# Side-chain swaps in a nanobody against a PepSY domain protein

The target is a PepSY domain-containing protein from Alphaproteobacteria.

Target sequence: MLRLATMLALVASPGLALLSPYYDSAEKITTILQDSAVAAALRQAPIGAVSNTDSFPDGADEWTVRTQDCDLVLRLNAVAPEGTGKITYSVEISTHCP

Starting binder, a 123-residue nanobody: QVQLVESGGGLAKPGGSLRLSCVATGTIKRIRRMGWYRQAPGKDRELVAEIQILGTIRYADSVKGRFTISRDDAKNAVYLQMSDLKSEDTAVYYCNILPKLRDDTGGELYDYWGQGTRVTVSS

This is the structural model for those sequences.
């Protein structure tokens, strides 16, 4: 699947086109950082890093959010849109911070 | 098919030092977390030290400043340098390695444990 298409190109095109890899990853990171369960799990500590740490055979991603005391590992699942629209993502937290 | 080989335990005097080693053998593709736990008689197993997936290190409060955890990724090994040992450090020490958080089919997470190595600190 080609992930190099830009969001701006999609506005004028018939049907759905793919986000570039850059904008796709930005959408994923934004979803993670805005997730309230992630913020709660990290006790709202300052974020030091956000890394894509693995991929799964079903197409989901593993991401890790690092704070000073915790590397919080999570799974990011793609959620198909209802009707027309863009894919969204859901967060499933895999580890916990003490 | 993963085997953990622990070594370095034994008898020490208060104020002494020991270095625990744990080497994983067999097929390990990735290691997400590795560390040491301990269990004293009549107590629950407790975390001593761990290295997390992005390198964040965590120590139990009781060992901070005295113990140092490290890893050697080329050998799939984790080490615990124990200094300024106290009688309260007497326990069986277990190596723990978590290779994956979820299998390829989304199954349960599980980790590997060593058989344990005994550390005795007595005057």
């Amino acid at each position: 699947m080609l992930r190099l298409a830009t969001m701006l190109a999609l506005v004028a095109s018939p049907g759905l086109a793919l986000l570039s890899p850059y904008y796709d990853s930005a959408e994923k990171i934004t979803t993670i950082l805005q997730d309230s369960a992630v913020a709660a799990a990290l006790r709202q500590a300052p974020i030091g890093a956000v890394s894509n740490t693995d991929s799964f055979p079903d197409g989901a991603d593993e991401w890790t959010v690092r704070t000073q005391d915790c590397d919080l590992v999570l799974r990011l699942n793609a959620v198909a849109p209802e009707g027309t629209g863009k894919i969204t993502y859901s967060v499933e937290i895999s580890t916990h911070c003490p | 098919q993963v085997q953990l080989v622990e070594s370095g335990g034994g008898l020490a005097k208060p104020g002494g030092s020991l270095r625990l080693s744990c080497v994983a053998t067999g097929t390990i593709k990735r290691i997400r977390r590795m560390g040491w736990y301990r269990q004293a008689p009549g107590k629950d197993r407790e975390l001593v030290a761990e290295i997390q997936i992005l390198g964040t290190i965590r120590y139990a409060d009781s060992v901070k400043g005295r113990f140092t955890i490290s890893r050697d990724d080329a050998k799939n090994a984790v080490y615990l340098q124990m200094s300024d040992l106290k009688s309260e450090d007497t326990a069986v020490y277990y190596c723990n390695i978590l290779p994956k958080l979820r299998d390829d089919t989304g199954g349960e997470l599980y980790d590997y444990w060593g058989q344990g190595t005994r550390v005795t600190v007595s005057s």

The site spans target strand residues S51, T53, D54, S55, F56, E62, T64, R66, D71 and V73, and loop residues P57, T67 to C70, S94 to H96 and P98. Numbering is sequential along each chain and follows no antibody scheme. Every structure and binding outcome here is a computed prediction, with no assay behind it.

The starting nanobody serves as the first lead, and each variant is built on the current lead and compared with it.

## 1. T56Y

T56Y, in CDR2, appears detrimental to predicted binding. Binder T56 hydrogen-bonds to target R66 and D71 and rests against D69. With tyrosine, the model cannot place the binder reliably, so the ring may be too large for this polar spot. The swap is dropped.

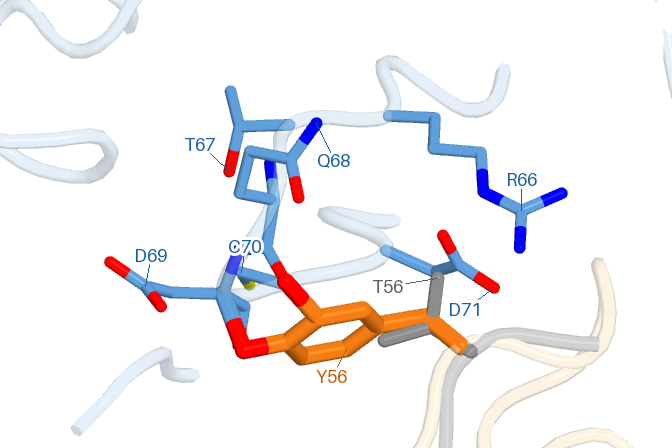
T56Y near target R66, D69 and D71, with the old side chain gray, the new one orange and target residues blue. These views use one predicted model apiece and draw its polar contacts as dashes; only those that persist from model to model count as bonds in the text.

## 2. R58W

With R58W in CDR2, the binder is predicted to bind the target more readily. Both side chains lie against target P98, but a flat indole plausibly suits the proline ring better than a flexible, charged chain. Binder L47 also reaches P98, and binder I53 meets target V73. This becomes the current lead.

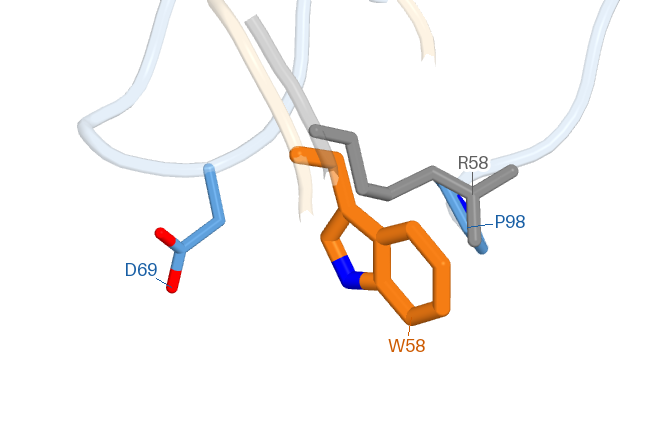
R58W with target D69 and P98.

## 3. L101D

L101D, in CDR3, makes for an essentially unchanged binder in the model. Leucine touches target S94, whereas aspartate finds no lasting partner, which suggests that this contact contributes little. The lead keeps L101.

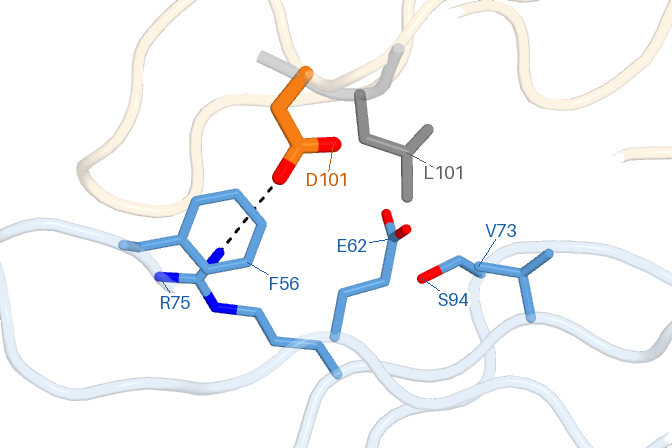
L101D with target F56, R75 and S94.

## 4. R30K and G106R

Relative to the current lead, R30K with G106R seems to favor complex formation in the model. In CDR1, lysine keeps arginine's hydrogen bond to the backbone of target T53. In CDR3, position 106 goes from no stable contact to a hydrogen bond between its backbone and target R75, and binder L109 settles against target S94. Neither swap can be credited alone, and both are carried forward.

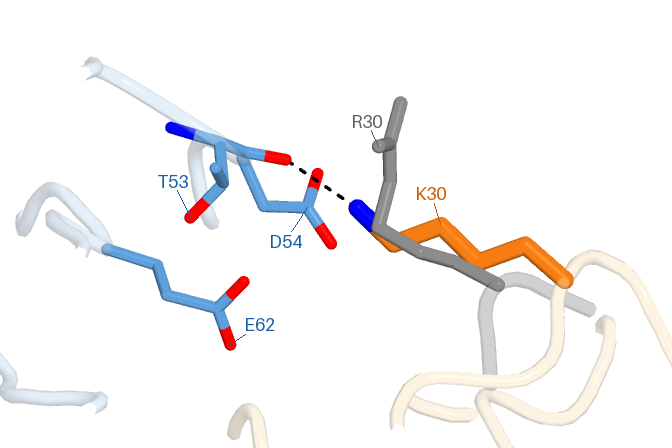
R30K with target T53, D54 and E62.

## 5. Q52L and G107I

The form with Q52L and G107I is predicted to perform far worse than the current lead. In CDR2, Q52 hydrogen-bonds to the backbone of target D69 and D71, while G107 in CDR3 only grazes target F56. The variant has no dependable pose. Leucine cannot supply glutamine's hydrogen bonds, but the isoleucine may share the blame. Both are discarded.

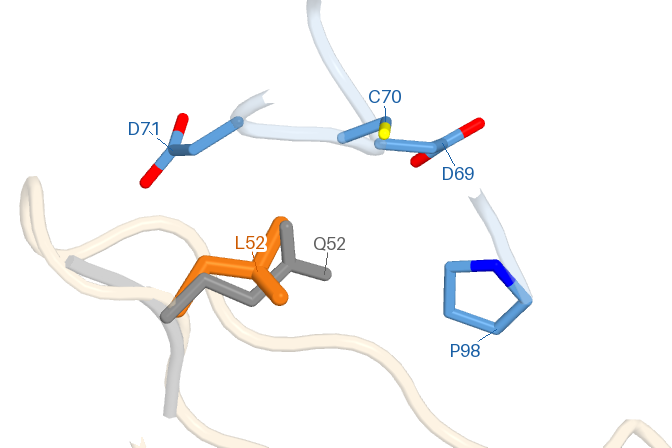
Q52L, laid onto the earlier design's pose, with target D69, C70 and D71.

## 6. T56P and L109S

In silico, affinity with T56P and L109S falls far below that of the current lead. No trustworthy complex emerges. Proline lacks both threonine's hydroxyl and a backbone NH, so it probably disrupts bonding to target R66 and D71. Serine also removes the leucine that touches target S94, and the effects cannot be separated. Neither is kept.

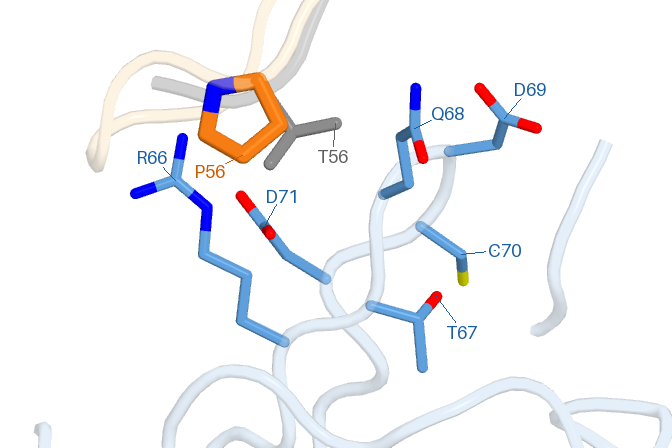
T56P, laid onto the earlier design's pose, with target R66, D69 and D71.

## 7. L54Y

L54Y, in CDR2, appears severely detrimental to computed binding. Binder L54 nestles against target T64, R66 and D71, and its backbone hydrogen-bonds to the last two. Tyrosine leaves the pose uncertain, perhaps because a long, rigid ring fits poorly where a compact, branched chain sits. Leucine stays.

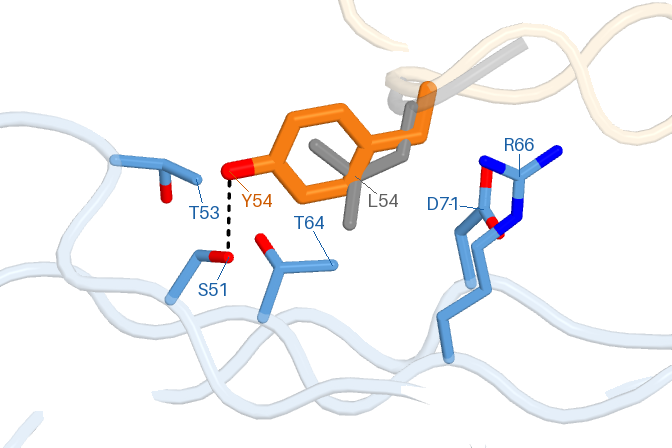
L54Y with target T64, R66 and D71.

## 8. K29R

Carrying K29R in CDR1, the binder is expected to bind the target more readily. Lysine has no consistent partner, while arginine forms a salt bridge with target D54, probably helped by its reach and broad guanidinium group. Binder K30 also pairs with D54, and binder K100 hydrogen-bonds to the backbone of target S55. The variant takes over as the current lead.

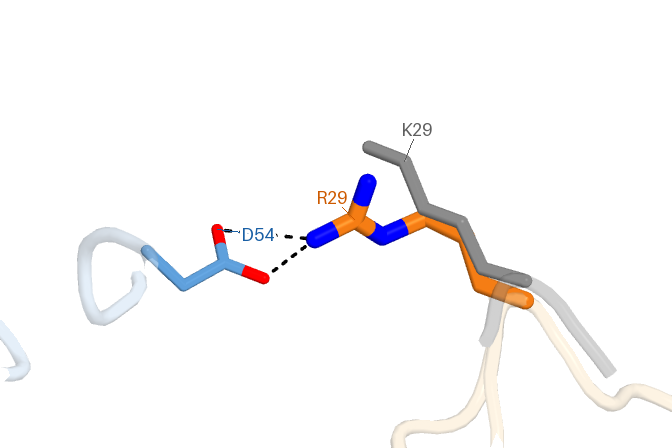
K29R with target D54.

## 9. Q52S

Q52S makes for a much worse predicted binder. Glutamine bonds to the backbone of target D69 and D71 and lies along C70; with serine, the model settles on no reliable arrangement. Since this swap stands alone, polarity by itself seems insufficient, and glutamine's length and amide probably both matter. The lead is unchanged.

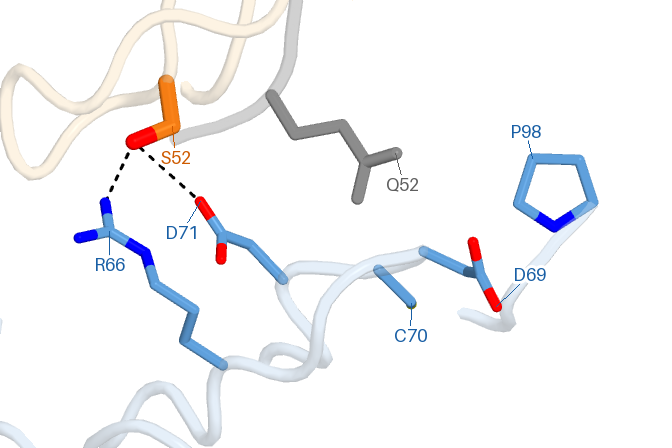
Q52S with target D69, C70 and D71.

## 10. R32Y and P99A

R32Y with P99A seems to favor the modelled complex relative to the current lead. In CDR1, R32 forms a salt bridge with target E62. Tyrosine instead hydrogen-bonds to target D54 and E62 and leans against E62 and V73, a plausible match for acids beside a hydrophobic residue. Position 99, in CDR3, holds no lasting contact either way, though alanine could alter the loop, so the credit stays with the pair.

Elsewhere, binder E50 replaces L47 against target P98, binder W58 reaches target D69, and binder K30 loses its salt bridge. Both swaps join the lead.

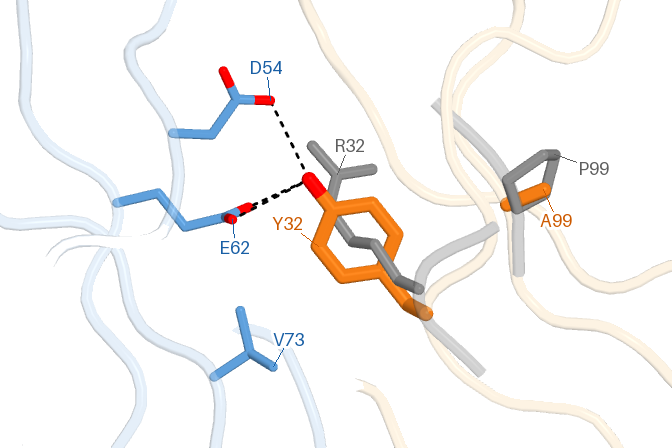
R32Y and P99A with target D54, E62 and V73.

## 11. W58K

The W58K form performs far worse than the current lead in the prediction. Tryptophan covers target D69 and P98, whereas lysine only brushes P98. Binder E50 also leaves P98, and binder Y32 loses its bond to target D54. A broad surface seems more useful here than a positive charge, even near an aspartate. W58 stays.

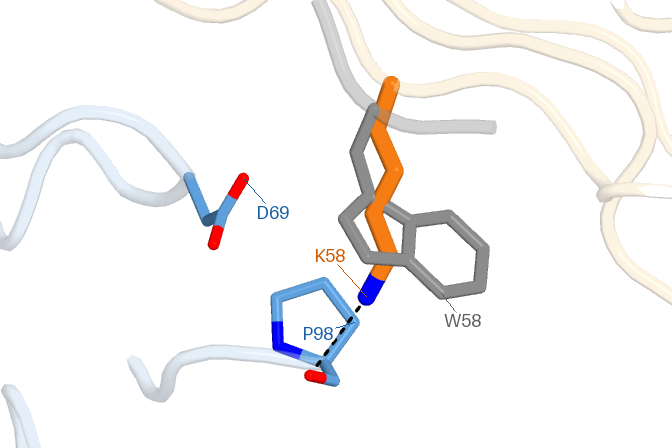
W58K with target D69 and P98.

## 12. L54K

The L54K variant's computed affinity drops sharply from that of the current lead. Lysine's backbone hydrogen-bonds to target R66 and D71, and it still touches both, but leucine's contact with target T64 is gone. Losing that fit and bringing a positive charge near R66 could each be costly. The swap is set aside.

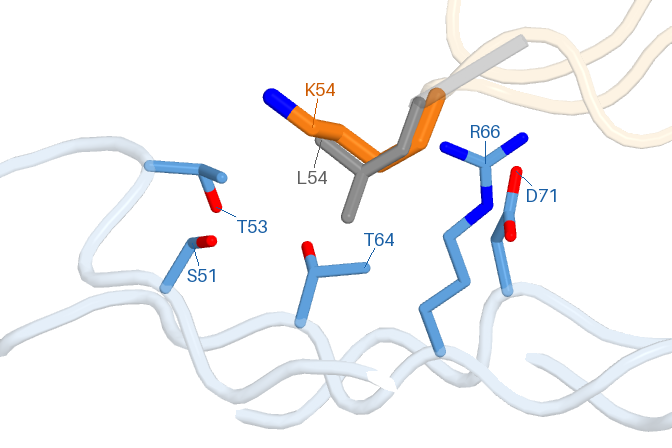
L54K with target T64, R66 and D71.

## 13. T56R

T56R appears strongly detrimental to predicted binding. Arginine adds hydrogen bonds to the backbone of target T67 and Q68, but it gives up threonine's side-chain bonds to target R66 and D71 and puts its own charge close to R66. Binder Q52 also loses its bond to target D69. As with tyrosine, a large side chain seems to disturb this network, here with repulsion added. Threonine is retained.

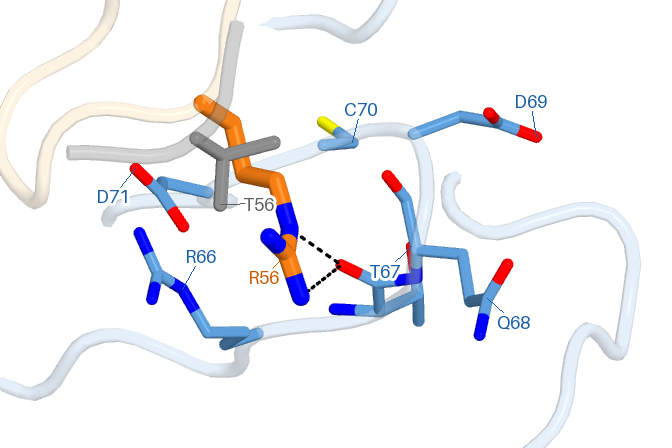
T56R with target R66, T67, Q68 and D71.

## 14. L98Y

With L98Y in CDR3, the binder is predicted to bind the target less readily. Leucine only skims target T95, while tyrosine sits against it and hydrogen-bonds to the backbone of target S94. Binder Y32 loses its bond to target D54, but with gains elsewhere, the contacts do not clearly explain the decline. The lead keeps leucine.

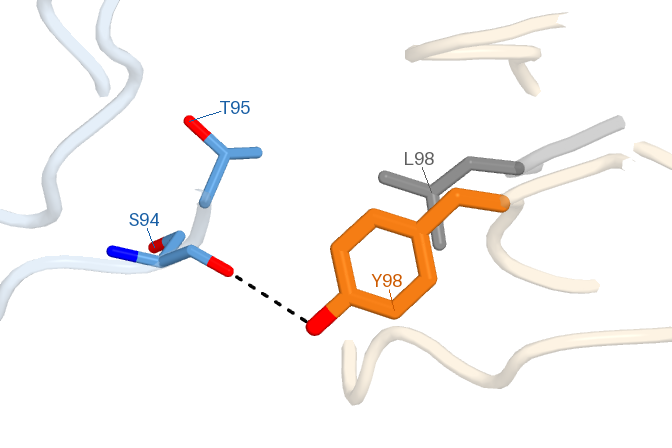
L98Y with target S94 and T95.

## 15. R29K and I53M

R29K with I53M makes for a worse binder in the model. Lysine gives up arginine's salt bridge to target D54. In CDR2, methionine trades isoleucine's contact with target D71 for T53, T64 and V73. Binder K30 gains salt bridges, but binder K100 loses its own to target E62. The result fits the earlier preference for R29, although methionine's share is unknown. Both swaps are dropped.

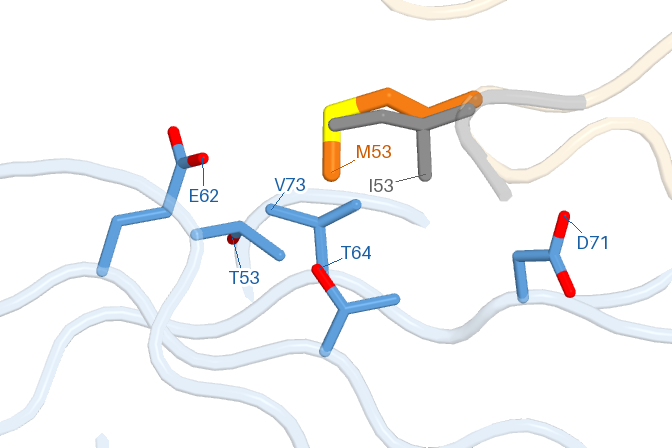
I53M with target T53, T64, D71 and V73.

## 16. L54S and G107R

Relative to the current lead, L54S with G107R is predicted to disfavor complex formation. Serine keeps the backbone bond to target D71 but loses leucine's side-chain contacts, and binder G55 and T56 lose their backbone bonds to D71. Where glycine made only glancing contact, R107 pairs with target D54, bonds to the S55 backbone and lies against F56 and P57. A loosened CDR2 may outweigh those gains, though neither swap is tested alone. Neither is adopted.

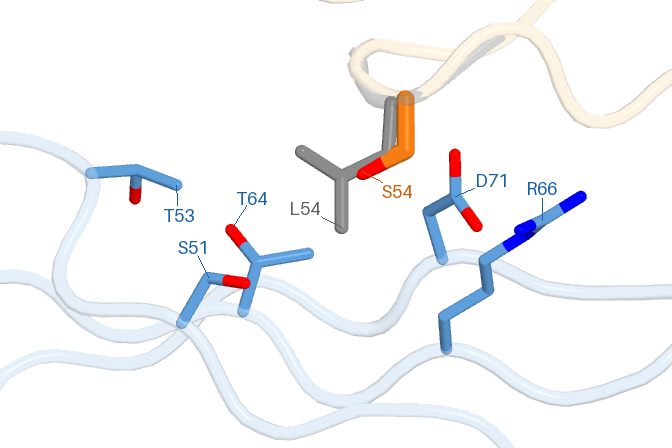
L54S with target T64, R66 and D71.

## 17. W58R

The W58R form is expected to perform worse than the current lead. Arginine still meets target P98 but lacks tryptophan's contact with target D69, and binder E50 slips off P98. This reversal supports the inference from variant 2 that an aromatic face suits the position. Tryptophan is kept.

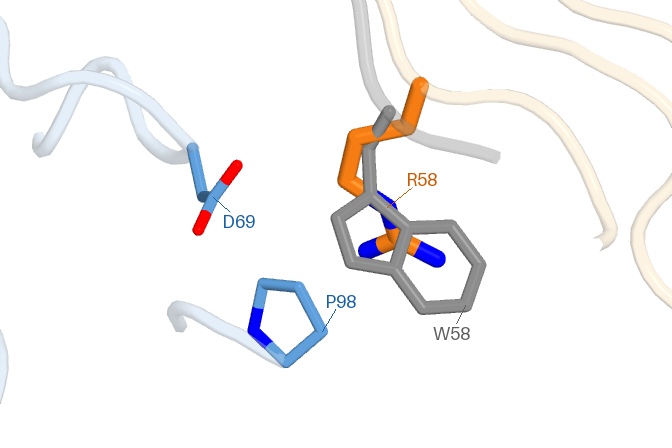
W58R with target D69 and P98.

## 18. L54Y

In silico, affinity with L54Y, now on a later lead than in variant 7, declines steeply. This time there is a pose to inspect: tyrosine touches target T53, T64 and R66 and keeps the backbone bond to D71, but loses leucine's packing against D71. Binder I53 also leaves D71, and binder Q52 loses its bond to target D69. The ring seems to unsettle its CDR2 neighbors, and it is not retained.

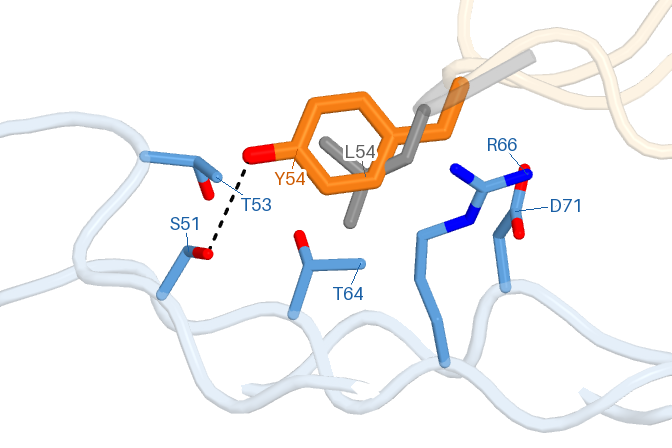
L54Y with target T53, T64, R66 and D71.

## 19. G55W

G55W, in CDR2, appears inconsequential for predicted binding. Glycine's backbone hydrogen-bonds to target D71, while tryptophan makes only slight contact with it. The contacts do not explain why losing that bond costs so little. The lead keeps glycine.

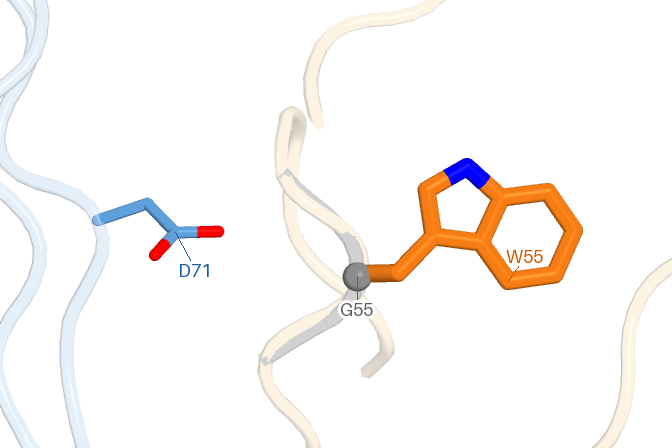
G55W with target D71.

## The final design

The best design overall is variant 10, which carries K29R, R30K, R32Y, R58W, P99A and G106R. It is predicted to bind far better than the start, with a confidently modelled interface.

Final sequence: QVQLVESGGGLAKPGGSLRLSCVATGTIRKIYRMGWYRQAPGKDRELVAEIQILGTIWYADSVKGRFTISRDDAKNAVYLQMSDLKSEDTAVYYCNILAKLRDDTRGELYDYWGQGTRVTVSS

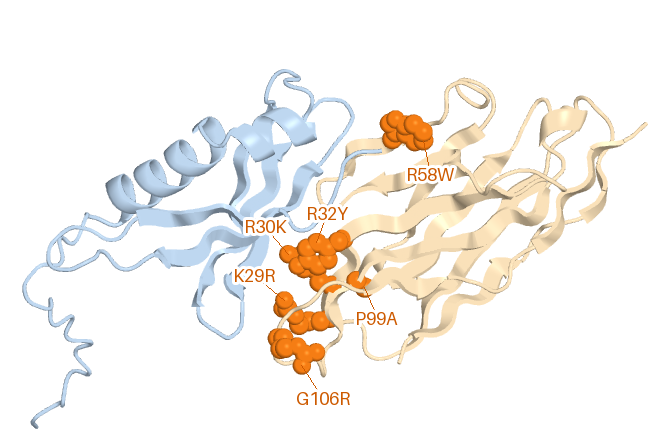
The whole final complex, with the target pale blue, the binder pale orange and side chains that differ from the start as orange spheres.

## What this target wants from a binder

The predictions favor a closely fitted CDR2 along target R66 and D69 to D71. That means glutamine at binder position 52 to reach the target backbone, a compact hydrophobic leucine at 54 against target T64, and a small, hydroxyl-bearing threonine at 56 for target R66 and D71. At binder position 58, they favor tryptophan against target P98 over arginine or lysine.

At the acidic patch of target D54 and E62, the favored design offers positive charge and hydrogen-bond donors through binder R29, Y32 and K100, with binder K30 bonding to the nearby backbone of target T53. Support is clearest for R29, since Y32 and K30 each arrive with another swap and K100 is never varied. Binder positions 55 and 101 each tolerate the one swap tried.

The predictions argue against shortening binder Q52, placing bulky rings at binder positions 54 or 56, and bringing positive charge close to target R66. Added contacts are a poor guide by themselves, as several variants gain them and still lose predicted affinity.